Edits to an antibody Fv against a molluscan nuclear receptor domain-containing protein

The target was a nuclear receptor domain-containing protein from Mollusca, possibly a single domain of it (residues unprefixed): MATDIVTAERPVNCKKSDAVCLVCGDRASGKHYGVLSCDGCRGFFKRSIRRNLDYVCKESGACVVDIARRNQCQACRFRKCLDMKMNKDGE

The starting Fv (heavy chain H: and light chain L:, each numbered sequentially) was: VH: QVQLVESGPGRVKPSQTLSLTCTVSGDSVSKSFVFNNWIRQPAGKELEWIGRIFSASLTDYNPSLKSRVTISVDRSKNEFSLTLNSVTAADTAVYFCGREEALENSYYWGQGTLVTVSS VL: AIQMTQSPSTLSASVGDRVTITCRASQDIYHLLAWYQQKPGKAPKLLIYDASKLQSGVPTRFSGSGSGTEFTLTISSLQPDDFASYYCQQTYSDYTFGRGTKVEIK

A model of the two together, with the target as the first chain:
């Protein structure tokens, strides 16, 4: 329940400043690859699928993906992108 | 054509370890956007997700089973496997393996294999 | 864990009927919901992903709608092949299934 994407009073008024990146919780700049996301996660996903990059987690595979830590594990970030259903068909 | 086939013993004794293997043909078991899943269904009951392995390295498990479950990949045999420890009669179910190709929106399922936990 | 409440448990219908099945999530899962069809003795078959996107090869009489916490699967004109069990699955976290809806011939 207690994530930045859960039940909280996330407004429906569709202001750009109210949208949250489903991957990392940063301010979303819009829908990218079919998913509300920030420019950072947009660029990361684009590089990951275009270059067919295969990332490895150096920890336990449960790294937190938030604004402060999203660059610490590319494997966990990419998995989160796919979990949120970012897809090349969404662009 | 990607195909998945479950294999393993049809019967396991209580307190023992259930081990199943899913053999993947037609493509590699591990690719950078592939999730390999295990689910199960007791007779007449709902589907239950057991867990998954992403890109042969990152695992996620159903919290209710996490202490007893391991999912792994054997790239040389093009297989992924399920190990469930300390089984009881409640673990009797049809077990399905599944392959999710996230970027392709492709989903493949095995035919299922019945595992009975009994003395 | 995210609970999925699926209704009805059983639905009796005739060929040609419009059938509606609902799932409610215990928390916001955005668009991250799938619908499966399952016939006895068979593996589940994916019908709908991302709440509303039709899987390749699935007849267009199937459609999905909803977001957030409430989701609907609709069969616009029930066919003989559609008598089966249907399950929703949230795909946001830990992949929770609903309890299923059995669609039976009236």
């Amino acid at each position: 329940m207690a994530t930045d994407i859960v039940t909280a009073e996330r407004p429906v008024n569709c202001k750009k400043s109210d949208a949250v990146c489903l991957v990392c919780g940063d301010r979303a700049s819009g829908k990218h690859y079919g998913v509300l996301s920030c420019d950072g996660c947009r660029g990361f996903f684009k590089r990951s699928i275009r270059r067919n990059l295969d990332y490895v987690c150096k920890e336990s595979g449960a790294c937190v993906v938030d604004i402060a830590r999203r660059n610490q594990c590319q494997a966990c970030r990419f998995r989160k992108c796919l979990d949120m259903k970012m897809n090349k068909d969404g662009e | 054509q990607v195909q998945l086939v479950e294999s393993g013993p049809g019967r396991v004794k209580p307190s023992q370890t259930l081990s199943l293997t899913c053999t993947v043909s037609g493509d590699s078991v591990s690719k950078s956007f592939v999730f390999n899943n295990w689910i199960r269904q007791p007779a007449g009951k709902e589907l239950e997700w057991i867990g998954r392995i992403f890109s042969a390295s990152l695992t996620d498990y159903n919290p209710s089973l996490k202490s007893r479950v391991t999912i792994s990949v054997d790239r040389s045999k093009n297989e992924f496997s399920l190990t469930l420890n300390s089984v009881t009669a409640a673990d009797t179910a049809v077990y399905f393996c599944g392959r999710e190709e996230a970027l392709e929106n492709s989903y493949y399922w095995g035919q299922g294999t019945l595992v009975t936990v009994s003395s | 864990a995210i609970q999925m409440t699926q209704s009805p448990s059983t639905l009796s219908a005739s060929v040609g009927d419009r059938v509606t099945i609902t799932c409610r999530a215990s928390q916001d899962i955005y668009h991250l919901l799938a619908w499966y069809q399952q016939k006895p003795g068979k593996a589940p078959k994916l019908l709908i992903y991302d709440a509303s996107k039709l899987q390749s090869g699935v007849p267009t009489r199937f459609s999905g709608s909803g977001s957030g916490t409430e989701f609907t699967l609709t069969i616009s004109s029930l066919q003989p092949d559609d008598f089966a069990s249907y399950y929703c699955q949230q795909t946001y976290s830990d992949y929770t299934f609903g309890r299923g809806t059995k669609v039976e011939i009236k």

Every structure and binding effect described here was predicted by computation, and none was measured.

The first mutant, H:E104W/L:Y30V, scored below the starting design, which remained the parent (the best design so far). L:Y30 had packed against L22, which the shorter valine hardly reached. H:W104 found no steady contact where glutamate had grazed K88, and H:A102 lost its backbone hydrogen bond to N87.

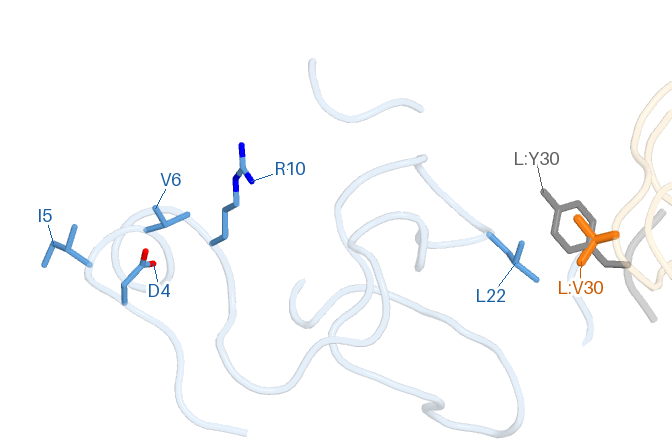
L:Y30V near target L22, with the old side chain gray, the new one orange and target residues blue. Throughout, dashed lines are the polar contacts of just the one model drawn; only those that persist from model to model count as bonds in the text.

H:F33H/H:D60S scored above the parent and replaced it. Like the phenylalanine, H:H33 only brushed L82, while H:S60 gave up a salt bridge to R79. H:L58 gained contact with G61, and H:A102 lost its bond to N87. These contacts did not readily explain the improvement.

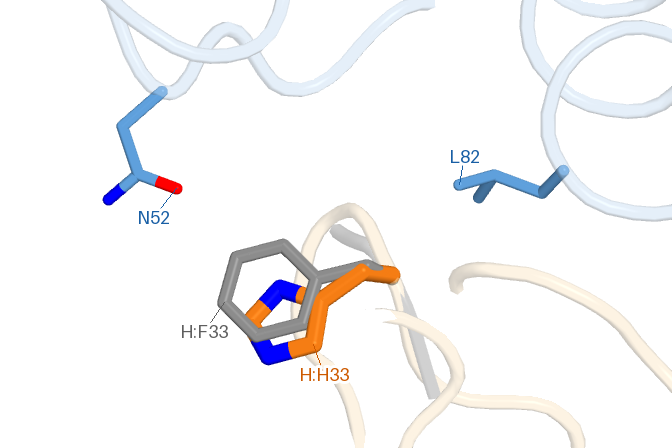
H:F33H beside target N52 and L82.

H:R52K/H:L103T was predicted to be harmful. Lysine kept the salt bridge to D83 and avoided arginine's close approach to the like-charged R79. The small, polar threonine, however, lost leucine's packing against I49, L82 and N87 and its backbone bond to N87, the likelier cost.

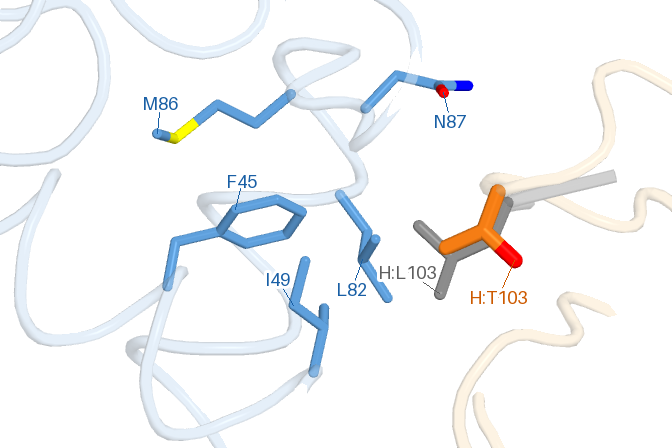
H:L103T among target I49, L82 and N87.

H:S57G/L:Y30I was inferior by the score. Isoleucine still lay against L22, glycine lost a marginal contact with C57, and H:L103 stopped packing against N87. A more flexible loop or the missing aromatic ring may have contributed.

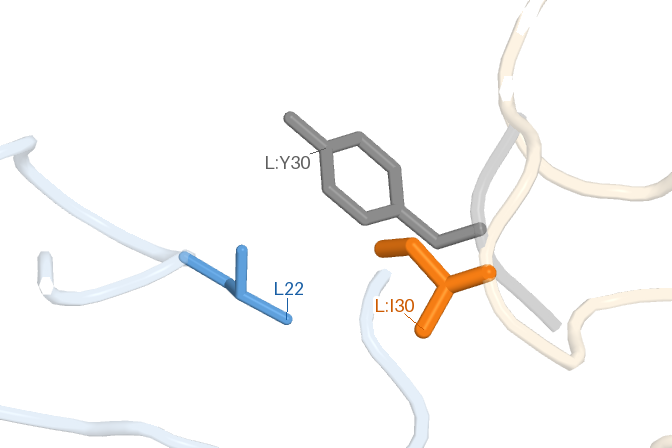
L:Y30I beside target L22.

H:S32K/L:Y30I scored far below the parent. In place of serine's hydrogen bond to N52, lysine bonded to that residue's backbone and leaned on D54, while L:I30 retained L22. H:H33 gained contacts with N52 and L53, and the backbone bond to N87 passed from H:L103 to H:A102, but H:L58 lost G61 and H:A102 lost L82. The long lysine may have shifted the whole interface.

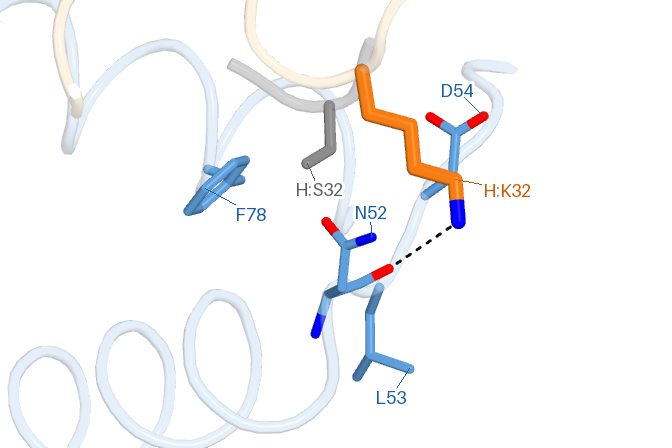
H:S32K near target N52, L53 and D54.

H:Y107F/L:H31Q scored below the parent. Both original residues had grazed K85, and L:H31 also M84, whereas neither replacement made steady contact. L:D50 lost K85 too, suggesting that light contacts around this lysine mattered collectively.

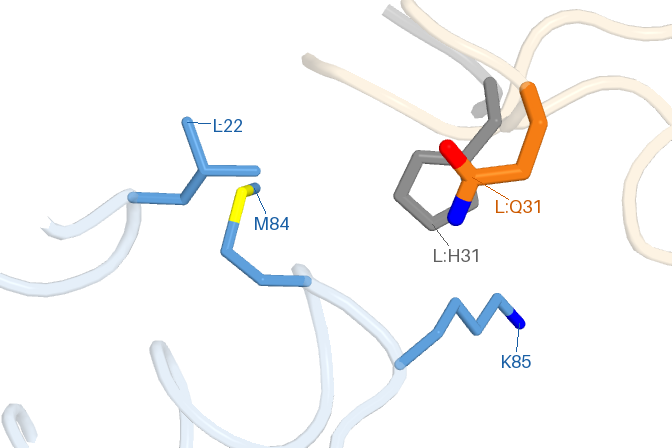
L:H31Q near target L22, M84 and K85.

H:H33W/H:L58I was predicted to be harmless but no better, and was not kept. Tryptophan packed against L82 more fully than histidine, and isoleucine preserved all of leucine's contacts. New hydrogen bonds from H:S55 to the Y55 backbone and from H:A102 to N87 may have been offset as H:S32 lost N52 and H:L103 lost its packing against N87.

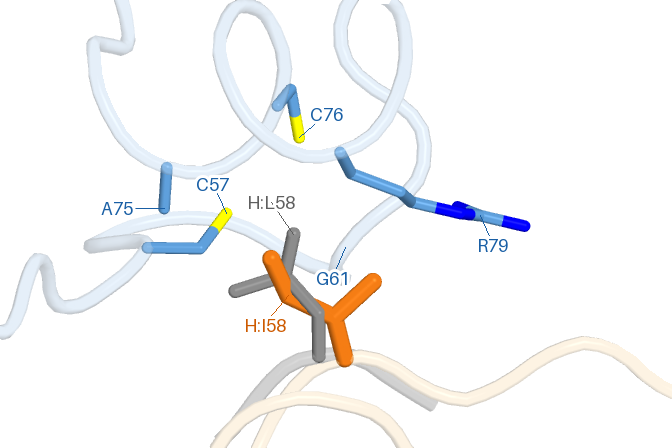
H:L58I among target C57, G61, A75, C76 and R79.

H:A102D/L:H31Y was far inferior by the score. The complex could not be modelled reliably, so its contacts were unknown. Alanine had rested on the hydrophobic L82, where burying a carboxylate would plausibly be costly, although the larger ring replacing L:H31 near M84 and K85 could also have contributed.

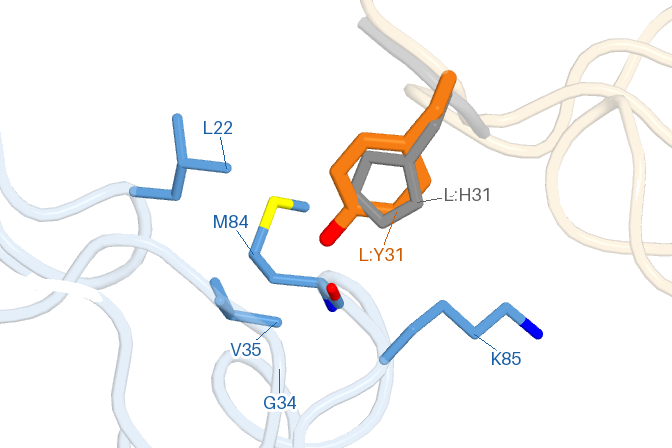
L:H31Y laid onto the parent's pose, near target V35, M84 and K85.

H:F35D/L:Y95Q was predicted to be harmful. A ring that had packed against R79 and L82 became a negative charge close to D83, probably a repulsive pairing, and glutamine lost tyrosine's faint contact with D83. Despite some new contacts nearby, H:L58 lost C76 and H:A102 lost L82.

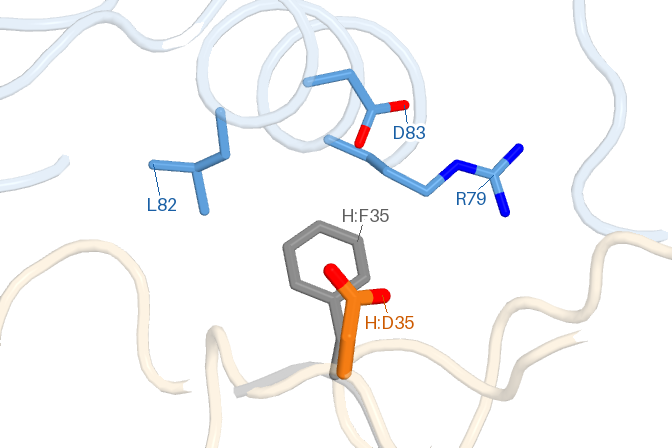
H:F35D beside target R79, L82 and D83.

H:R52W/H:L103W scored far below the parent, and no dependable placement on the target emerged. The edits removed the charge that had paired with D83 and introduced two bulky rings, one where leucine had fitted against I49 and L82. Either could have been responsible.

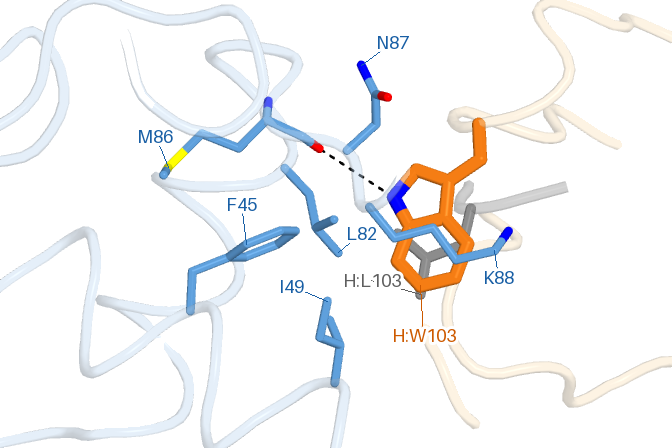
H:L103W with target F45, I49, L82 and N87.

H:L58M/H:A102P was superior by the score and became the parent. Methionine kept leucine's contacts except C76. Proline stayed against L82 and restored the backbone hydrogen bond to N87, perhaps by stiffening CDR-H3, although H:L103 no longer packed against N87. H:S32 switched its bond from N52 to D54, and H:H33 gained one to the L53 backbone. Neither edit could be credited alone.

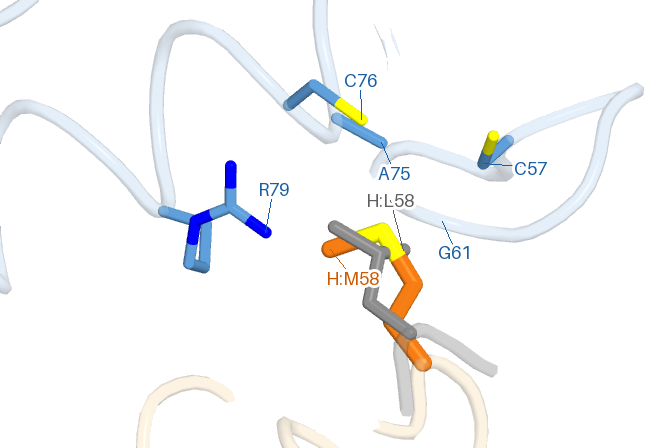
H:L58M among target C57, G61, A75, C76 and R79.

H:F54Q/L:Y95R scored below this new parent. Arginine formed a salt bridge to D83 where tyrosine had made no steady contact, and L:D50 formed one to K85. Glutamine, however, only skimmed R79 and L82, H:F35 lost R79, and the bonds to D54 and L53 disappeared. The added charge pairs apparently did not make up for the lost aromatic packing and hydrogen bonds.

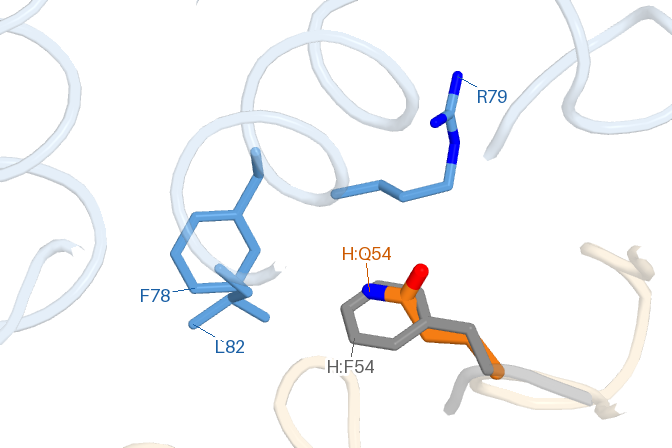
H:F54Q beside target F78, R79 and L82.

H:T59G/L:D50L was inferior by the score. Neither threonine nor glycine steadily touched the target, and leucine lay against K85 as aspartate had, so the contacts offered no explanation. Removing a negative charge beside that lysine, or loosening CDR-H2, may have been the cause.

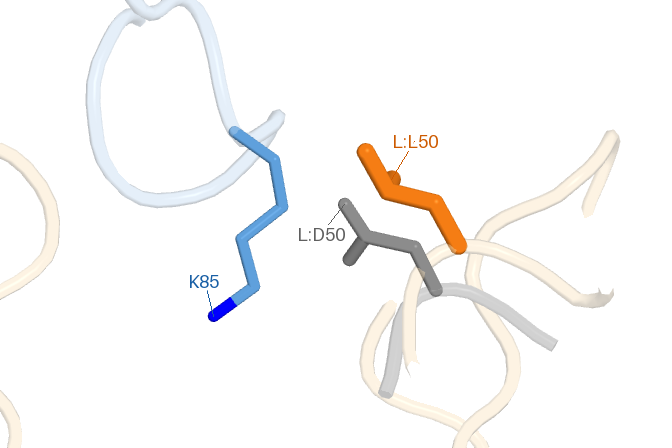
L:D50L beside target K85.

H:F35W/H:M58W was predicted to be very harmful. H:W35 kept L82 and D83 but lost R79, while H:W58 touched the same residues as methionine. So small a change in contacts did not account for the drop, though two indole rings around R79 may have crowded the site.

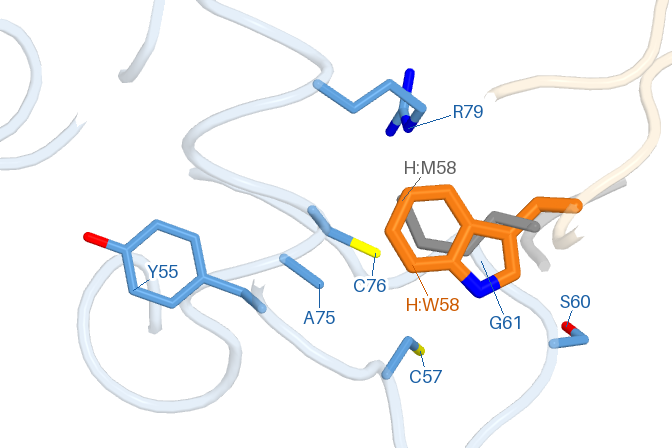
H:M58W among target C57, G61, A75 and R79.

The double reversion H:H33F/H:P102A scored below the parent. Phenylalanine lost histidine's bond to the L53 backbone and its packing against F78. Alanine kept L82 but lost the bond to N87, and H:S32 released D54. This suggested that histidine, proline or both had been contributing.

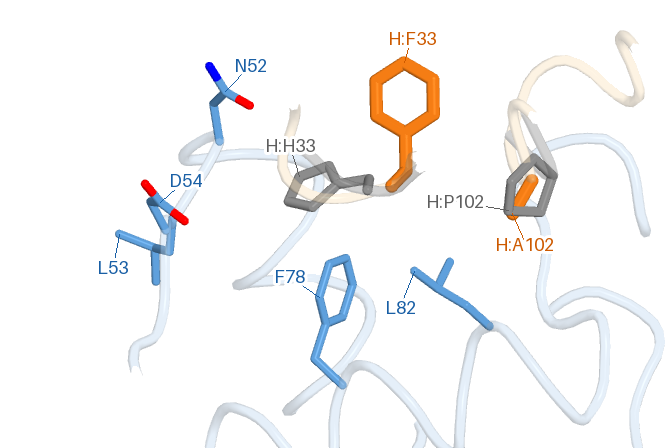
H:H33F/H:P102A with target L53, D54, F78 and L82.

H:L103Y/L:L32S scored about level with the parent and was not carried forward. Tyrosine left L82 but kept I49, reached Y33, F45, N87 and K88, and formed a backbone-to-backbone bond with K88. Serine gave up leucine's packing against M84 and K85. H:S32 and H:H33 traded their bonds to D54 and L53 for contacts with N52 and I49, and H:P102 lost its bond to N87. Gains and losses may have cancelled.

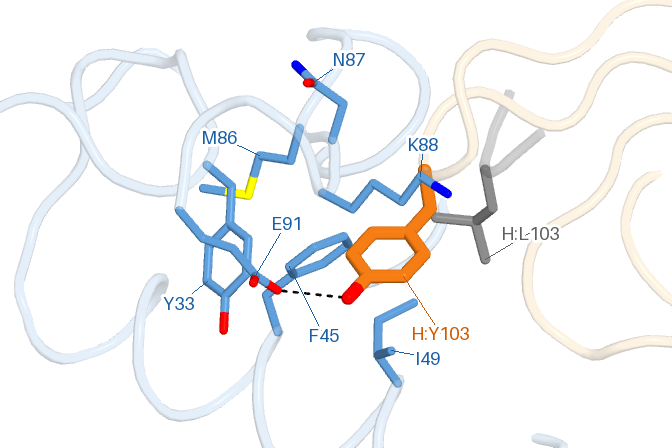
H:L103Y among target Y33, F45, I49, N87 and K88.

H:L103I/L:H31W was predicted to be harmful. Isoleucine retained I49 and L82, and tryptophan settled against L22 and V35, which histidine had only brushed along with M84 and K85. The contacts left this decline unexplained.

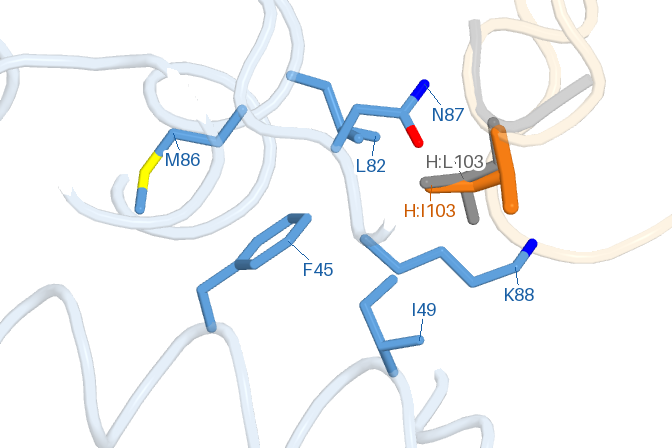
H:L103I among target F45, I49 and L82.

H:F54L/H:S60D scored below the parent. Leucine kept R79 but lost L82, and the restored aspartate only grazed R79 without re-forming its salt bridge. H:Y107 gained a hydrogen bond to K85. As with H:F54Q, reduced coverage of L82 was a plausible cause.

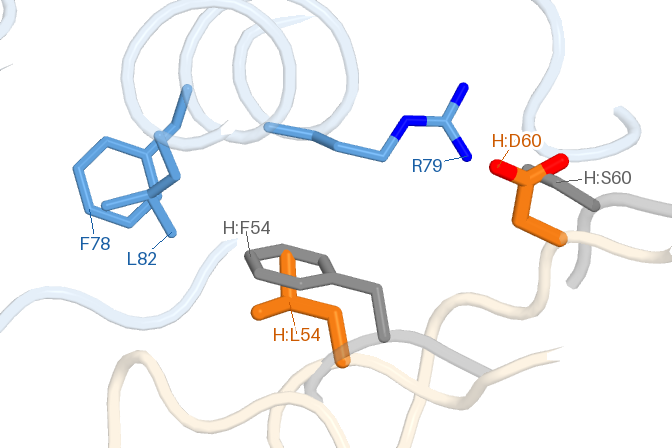
H:F54L/H:S60D near target F78, R79 and L82.

The best design overall was H:F33H/H:L58M/H:D60S/H:A102P, which scored above the start and had a confidently predicted interface: VH: QVQLVESGPGRVKPSQTLSLTCTVSGDSVSKSHVFNNWIRQPAGKELEWIGRIFSASMTSYNPSLKSRVTISVDRSKNEFSLTLNSVTAADTAVYFCGREEPLENSYYWGQGTLVTVSS VL: AIQMTQSPSTLSASVGDRVTITCRASQDIYHLLAWYQQKPGKAPKLLIYDASKLQSGVPTRFSGSGSGTEFTLTISSLQPDDFASYYCQQTYSDYTFGRGTKVEIK

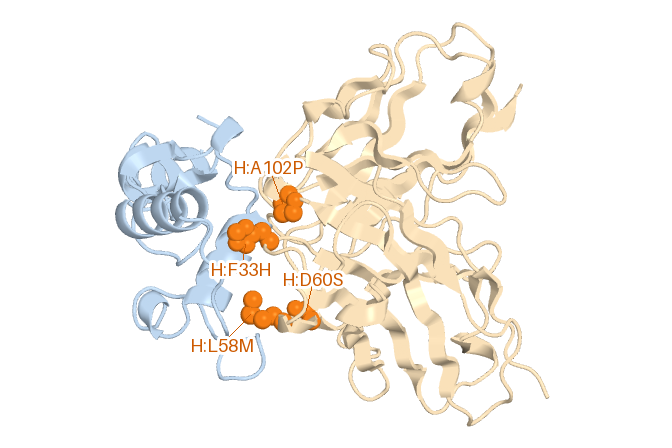
The final complex, with the target pale blue, the binder pale orange and side chains that differ from the start as orange spheres.

The predictions favored hydrophobic coverage of the target helix bearing R79 and L82: phenylalanines at H:35 and H:54, an aliphatic side chain such as methionine at H:58, proline at H:102, and leucine at H:103, where tyrosine was a possible alternative. Around this core they favored a small hydrogen-bonding residue at H:32 near D54, histidine at H:33 toward L53, and a positive charge at H:52 facing D83, while the salt bridge from H:60 appeared dispensable. In the light chain, the favored design held L:Y30 against L22, L:L32 and L:Y92 against M84, and L:D50 beside K85.

Because edits came in pairs, these preferences remained inferences. The predictions argued against acidic residues at H:35 or H:102, lysine at H:32, threonine at H:103, loss of the ring at H:54 or L:30, and paired tryptophans at H:35 and H:58 or at H:52 and H:103.